Q: The target is a short-chain dehydrogenase: MAYIHEFGIVECIEKNKEYVSYEPEKYHCIGVDGDLFDELMSKDFGEKMNHLETFAHNTNRPYKSLAYFGITLIPPSSHKIFLNMVSEANDRYKSEELEELMKKIAEAIKEDRWLIHYGV

The starting binder is a nanobody: EVQLVESGGGLVQPGGSLTLSCAASGSIFSLYDMAWYRQAPGKKRELVAGIETDGIPFYMDSVKGRFTISRDNAKNSVYLQMNSLRAEDTAVYYCAAIRRTSSGRILLYWGQGTLVTVSS

Predicted starting complex, target first:
Amino acid sequence: MAYIHEFGIVECIEKNKEYVSYEPEKYHCIGVDGDLFDELMSKDFGEKMNHLETFAHNTNRPYKSLAYFGITLIPPSSHKIFLNMVSEANDRYKSEELEELMKKIAEAIKEDRWLIHYGV
Amino acid sequence: EVQLVESGGGLVQPGGSLTLSCAASGSIFSLYDMAWYRQAPGKKRELVAGIETDGIPFYMDSVKGRFTISRDNAKNSVYLQMNSLRAEDTAVYYCAAIRRTSSGRILLYWGQGTLVTVSS
């Protein structure tokens, strides 16, 4: 079954909001192929992802890694680590999709904004 | 390895109700987050509802207030109670099990699906 992971920027994070709507255009999401992402997760990238601080569905529900079901919010404090992880992985894969993800993360760093992730 | 079998799909009139069941076998069921997805013809598969290992449910906005997900770890089963059904709910519904291993690898298993048709 084909699927993609989608990553976008939350212009204005709302505390106590449930992020439960599928709105990738609203967040200017880019996509990463699901098979590529599964391969990343099966290697060093996955181990590092297990320690990345995130939130599932709202900012009051701490998580780690991506909430593969539905929606993950990635706080600005995690962005530099996430960017470094994607950059290191892409030395191996040289993927345009991972380049676009790096650009999205870098944009979020520059604007000091949260990222939103739509999983499977 | 986890095997998932959905049941309970069928033809129902708008405003009606159905209960979907998903029976799991294989690995330890209590270690898996469970979810229901659906796919309508010509559309991307979408998450409907999920339920974490601790029993905390999560609903996408399109079904919130109408659908209820639950799990019974003693019976290795997850359920989706669907009320106030609409034509837009017509789809093949898939049960999914997901687990993140300590190495970061994602274990993802899908059922074969059960068809729900909402039509007058």

Where do they meet?

A: With each chain numbered sequentially, rather than by an antibody scheme, target F69 lies against binder D33, A35, Y37, L47 and I98. The binder's CDR3 loop reaches target S65, L66 and Y68, while CDR2 meets target V20, H57, R61 and G70. Every structure and outcome here is computed, not measured.

Q: Classify predicted binding after A to I at position 35 and A to F at position 96: increased, decreased or unchanged?

A: Decreased. Both binder alanines sit by target F69, A96 only grazing it. Larger side chains may crowd that ring, though the variant has no reliable pose to show it.

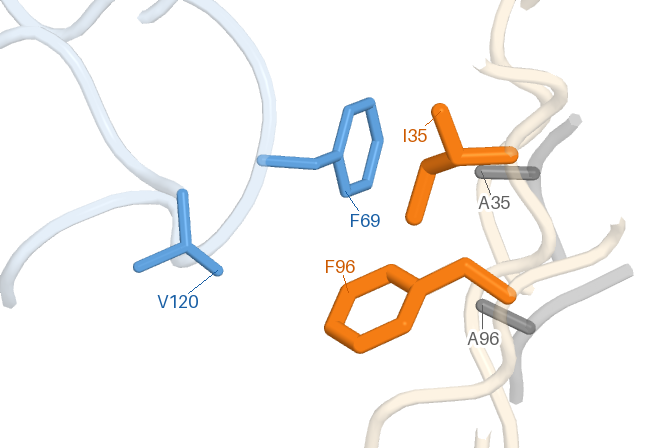
Binder A to I at position 35 and A to F at position 96 near target F69 and V120, with old side chains gray, new ones orange and target residues blue. Each close-up shows one of several predicted models, with close polar atoms joined by dashes; the text goes by what most predictions agree on, which may be fewer bonds.

Q: Is M to V at position 34 with F to H at position 58 a predicted improvement?

A: No, a regression. Binder M34 hardly reaches target F69, whereas binder F58 rests against target V20, H57 and G70. The more polar histidine may suit that patch less, but the new contacts are uncertain and neither edit is isolated.

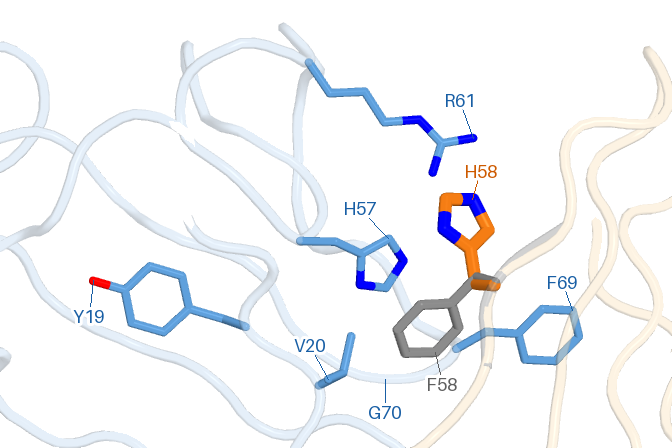
F to H at position 58, overlaid on the earlier pose, near target V20, H57 and G70.

Q: Rate R to T at position 100 with S to Q at position 103: helps, hurts or neutral?

A: Hurts, by prediction. Binder R100 hydrogen-bonds to target S65 and the L66 backbone; binder S103 only skims the surface. Threonine probably lacks arginine's reach, though this double variant cannot be confidently placed.

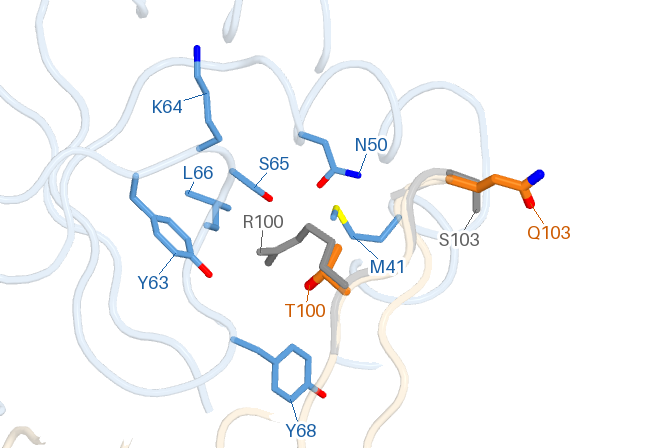
R to T at position 100 and S to Q at position 103, near target M41, S65 and L66.

Q: Does F to Y at position 58 improve predicted binding?

A: No, it is expected to bind worse. The edit adds only a hydroxyl to the ring facing target V20, H57 and G70. Accommodating that polar group may be costly, but no dependable pose emerges.

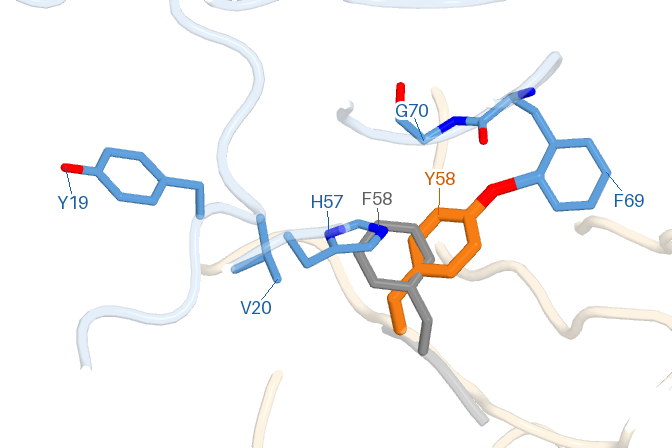
F to Y at position 58, near target V20, H57 and G70.

Q: What do D to Q at position 33 and F to S at position 58 do to predicted affinity?

A: They lower it. Binder D33 in CDR1 touches target F69, and serine at 58 removes the ring lying against target H57. Lost packing is plausible, but the arrangement is unresolved and either edit could be responsible.

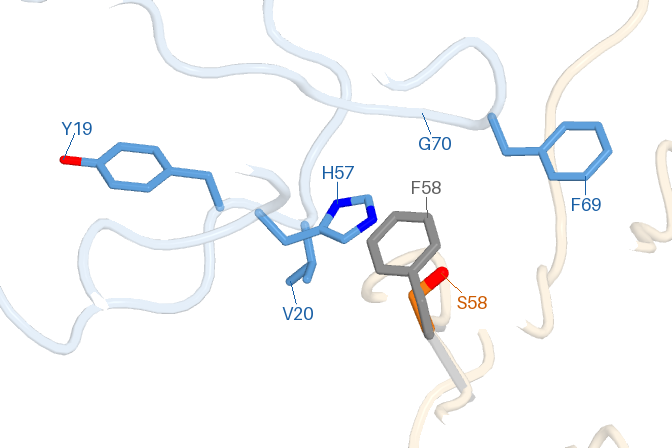
F to S at position 58, overlaid on the earlier pose, near target V20, H57 and G70.

Q: How would you classify predicted binding after A to I at position 96 and R to S at position 100?

A: Decreased. Isoleucine adds bulk near target F69, and serine is probably too short to keep arginine's hydrogen bonds to target S65 and L66. Without a trustworthy pose, both remain inferences.

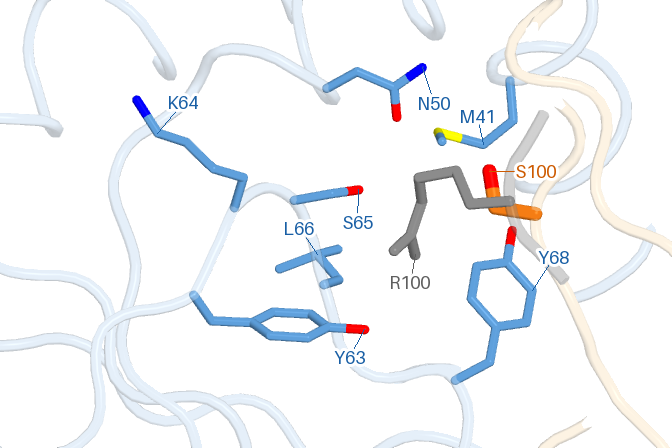
R to S at position 100, near target S65 and L66.

Q: Does D to L at position 33 represent a predicted improvement?

A: No, a regression, so the starting design remains the current lead. Leucine might seem a natural partner for target F69, yet the variant finds no convincing placement. Aspartate's charge or smaller size may matter; its contact alone doesn't explain this.

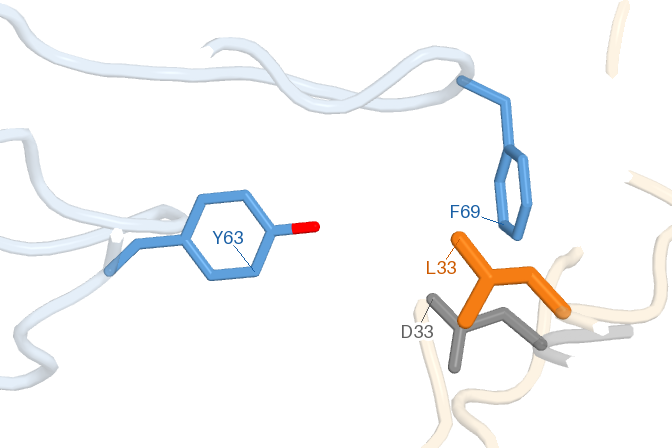
D to L at position 33, near target Y63 and F69.

Q: Does T to S at position 101 with R to G at position 105 help, hurt or neither?

A: It helps greatly in the prediction, and becomes the current lead. Binder R105 only brushes target M41 and S42, whereas G105 makes a backbone-to-backbone hydrogen bond with target M41. Binder L108 also gains contact with target F69. Having no side chain may let glycine bring CDR3 closer. Position 101 has no stable contact either way, though the edits aren't separated.

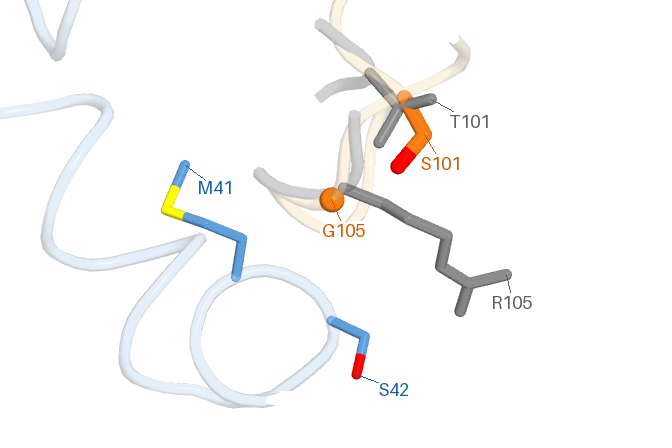
R to G at position 105 and T to S at position 101, with target M41 and S42.

Q: Do G to L at position 105 and I to F at position 106 strengthen predicted binding?

A: No, it weakens. Binder L105 touches target S42 but loses the hydrogen bond to target M41, while position 106 still meets target Y68. Elsewhere, binder E52 and F58 gain contacts and binder L47 and M60 lose some. The lost backbone bond may outweigh the gains.

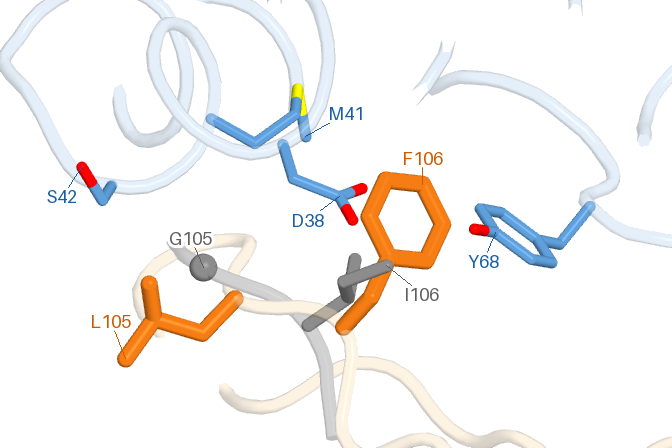
G to L at position 105 and I to F at position 106, near target M41, S42 and Y68.

Q: What happens to predicted affinity with A to D at position 97 and G to A at position 105?

A: It falls sharply. Aspartate puts a charge where binder A97 grazes target F69, and alanine's methyl could hinder the backbone's approach to target M41. No credible pose distinguishes these possibilities.

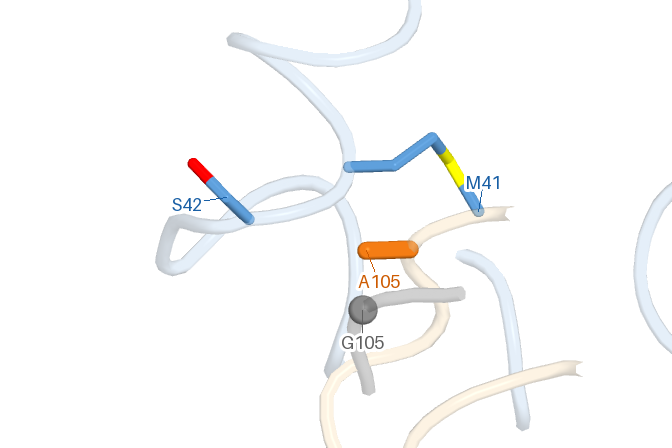
G to A at position 105, near target M41 and S42.

Q: Classify I to F at position 98: is predicted binding increased, decreased or unchanged?

A: Increased, making this the current lead. Both side chains lie against target Y68 and F69, an aromatic surface suited to nonpolar partners. Binder D61 gains contact with target S21, and binder L47 loses target F69. These shifts don't clearly explain the gain.

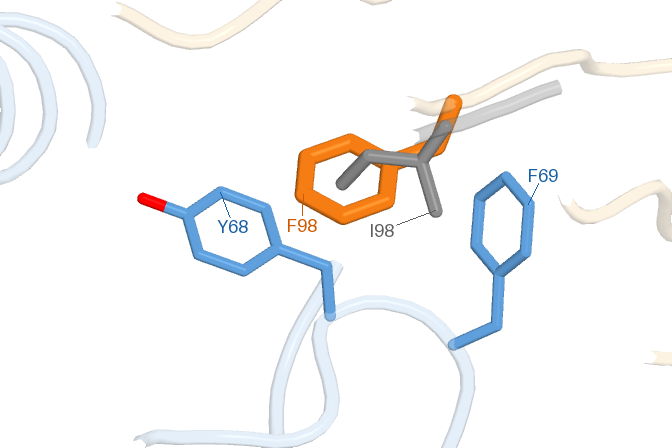
I to F at position 98, near target Y68 and F69.

Q: On this lead, is F to Y at position 58 a predicted improvement?

A: No, a regression again. Tyrosine keeps contact with target H57, reaches target F69 and hydrogen-bonds to its backbone, while binder D61 loses target S21. The new bond may not repay the cost of taking a hydroxyl out of water.

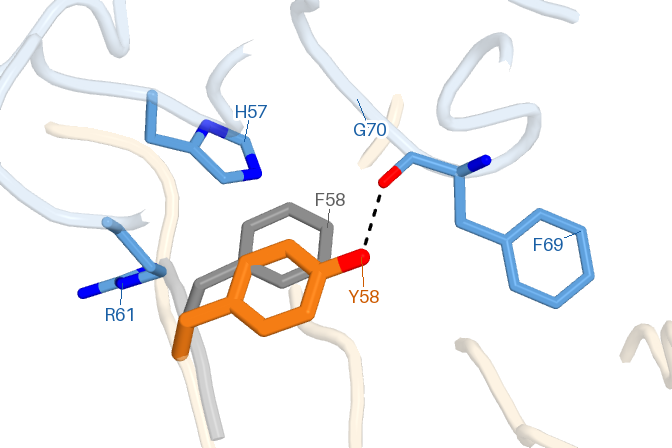
F to Y at position 58, near target H57 and F69.

Q: Rate F to V at position 98 with S to T at position 101: helps, hurts or neutral?

A: Helps, as computed, and both edits carry forward. Valine retains contact with target Y68 and F69, so a ring seems unnecessary there. The restored binder T101 lightly touches target N50, and binder I106 loses target D38. Neither edit can take sole credit.

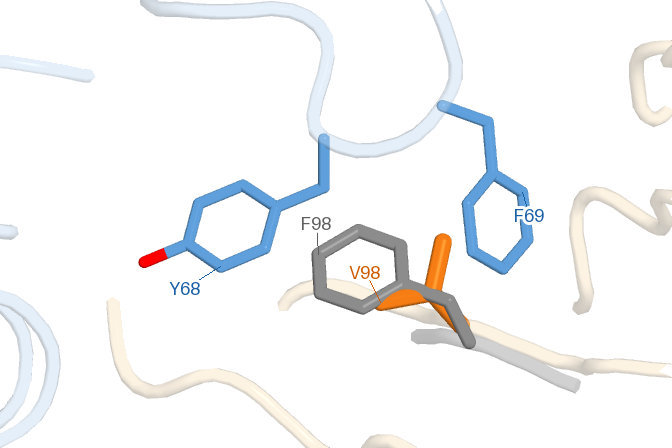
F to V at position 98, near target Y68 and F69.

Q: Do Y to W at position 59 and A to Y at position 97 make predicted binding better?

A: No, far worse. Binder Y59 and A97 have only marginal contact with target V20 and F69, respectively. Larger rings might disturb the nanobody's own packing, but the variant's placement is too uncertain to tell.

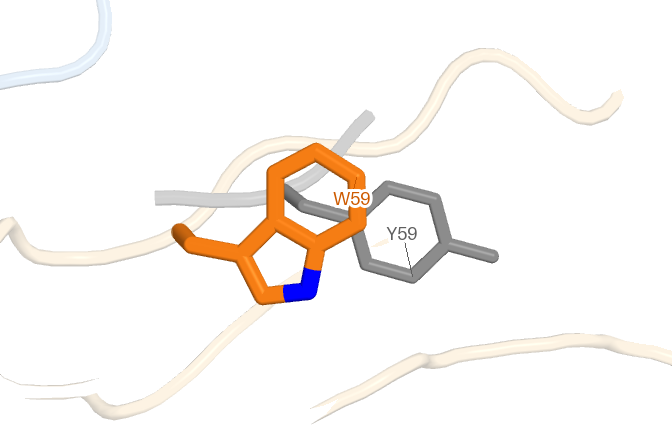
Y to W at position 59, with no target residue close enough to draw.

Q: What do A to F at position 35 and T to S at position 101 do to predicted affinity?

A: They lower it greatly. Binder A35 sits directly against target F69, probably leaving no room for another ring, while binder T101 merely skims target N50. Crowding fits the earlier isoleucine variant too, though both have a second edit and neither has a reliable pose.

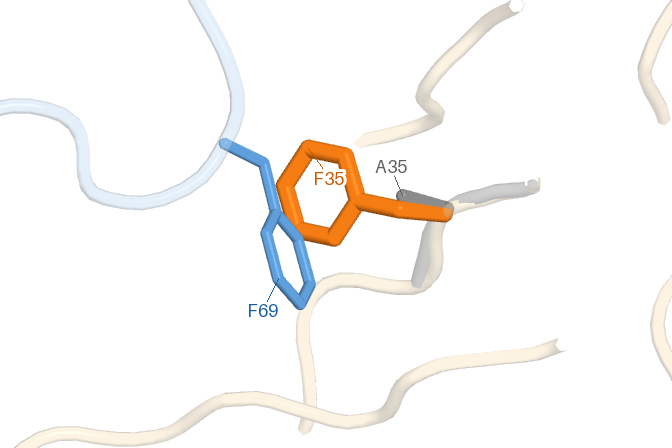
A to F at position 35, overlaid on the earlier pose, near target F69.

Q: Classify predicted binding after S to Q at position 102 and G to P at position 104.

A: Increased, giving a new current lead. Binder G104 only brushes the target, whereas P104 settles against G46 and E47 in a target helix. Binder position 102 gives up a faint contact with target N50. Proline may add surface and stiffen CDR3, although its effect isn't isolated.

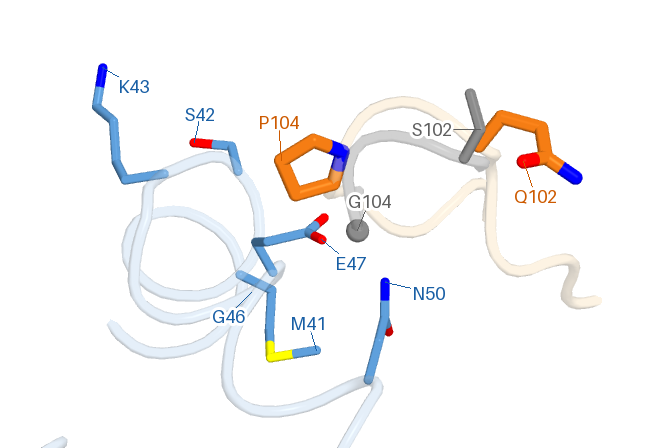
G to P at position 104 and S to Q at position 102, near target G46, E47 and N50.

Q: Is R to P at position 100 with S to D at position 103 a predicted improvement?

A: No, a regression. Binder R100 hydrogen-bonds to target N50 and S65; proline cannot donate those bonds and makes no lasting contact. Position 103 has no stable contact before or after, so losing arginine is the likelier cause.

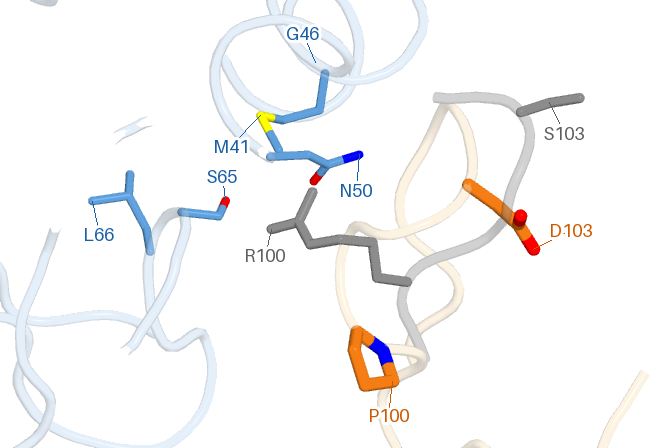
R to P at position 100 and S to D at position 103, with target N50 and S65.

Q: Which design comes out best overall?

A: The predictions favor this one: EVQLVESGGGLVQPGGSLTLSCAASGSIFSLYDMAWYRQAPGKKRELVAGIETDGIPFYMDSVKGRFTISRDNAKNSVYLQMNSLRAEDTAVYYCAAVRRTQSPGILLYWGQGTLVTVSS

It carries I to V at position 98, S to Q at position 102, G to P at position 104 and R to G at position 105, all in CDR3. It is predicted to bind far better than the start, with a confidently modelled interface.

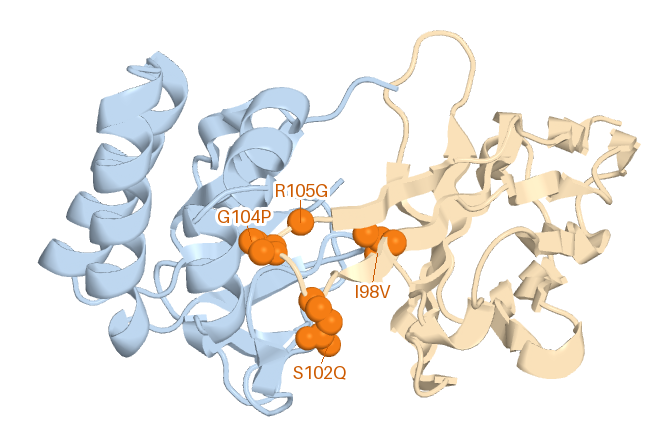
The final complex, with the target pale blue, the binder pale orange and side chains differing from the start as orange spheres.

Q: What does this target want from a binder?

A: The predictions favor a snug, largely nonpolar surround for target Y68 and F69, supplied by binder A35, Y37, A96, V98, I106 and L108. Position 98 accepts hydrophobic side chains of different sizes. In CDR3, they also favor arginine at 100 for hydrogen bonds to target N50 and S65, proline at 104 against the helix, and glycine at 105 for the backbone bond to target M41.

Outside that loop, binder position 58 does best as phenylalanine. Binder E52 forms a salt bridge with target R61, binder D61 bonds to the backbone of target V20, and binder W110 covers target M1 and V120, though no edit tests these.

The predictions argue against tyrosine at binder position 58 and leucine at 33. On the less direct evidence of paired edits, they also disfavor enlarging the alanines at 35, 96 and 97, replacing R100, or giving position 105 a side chain.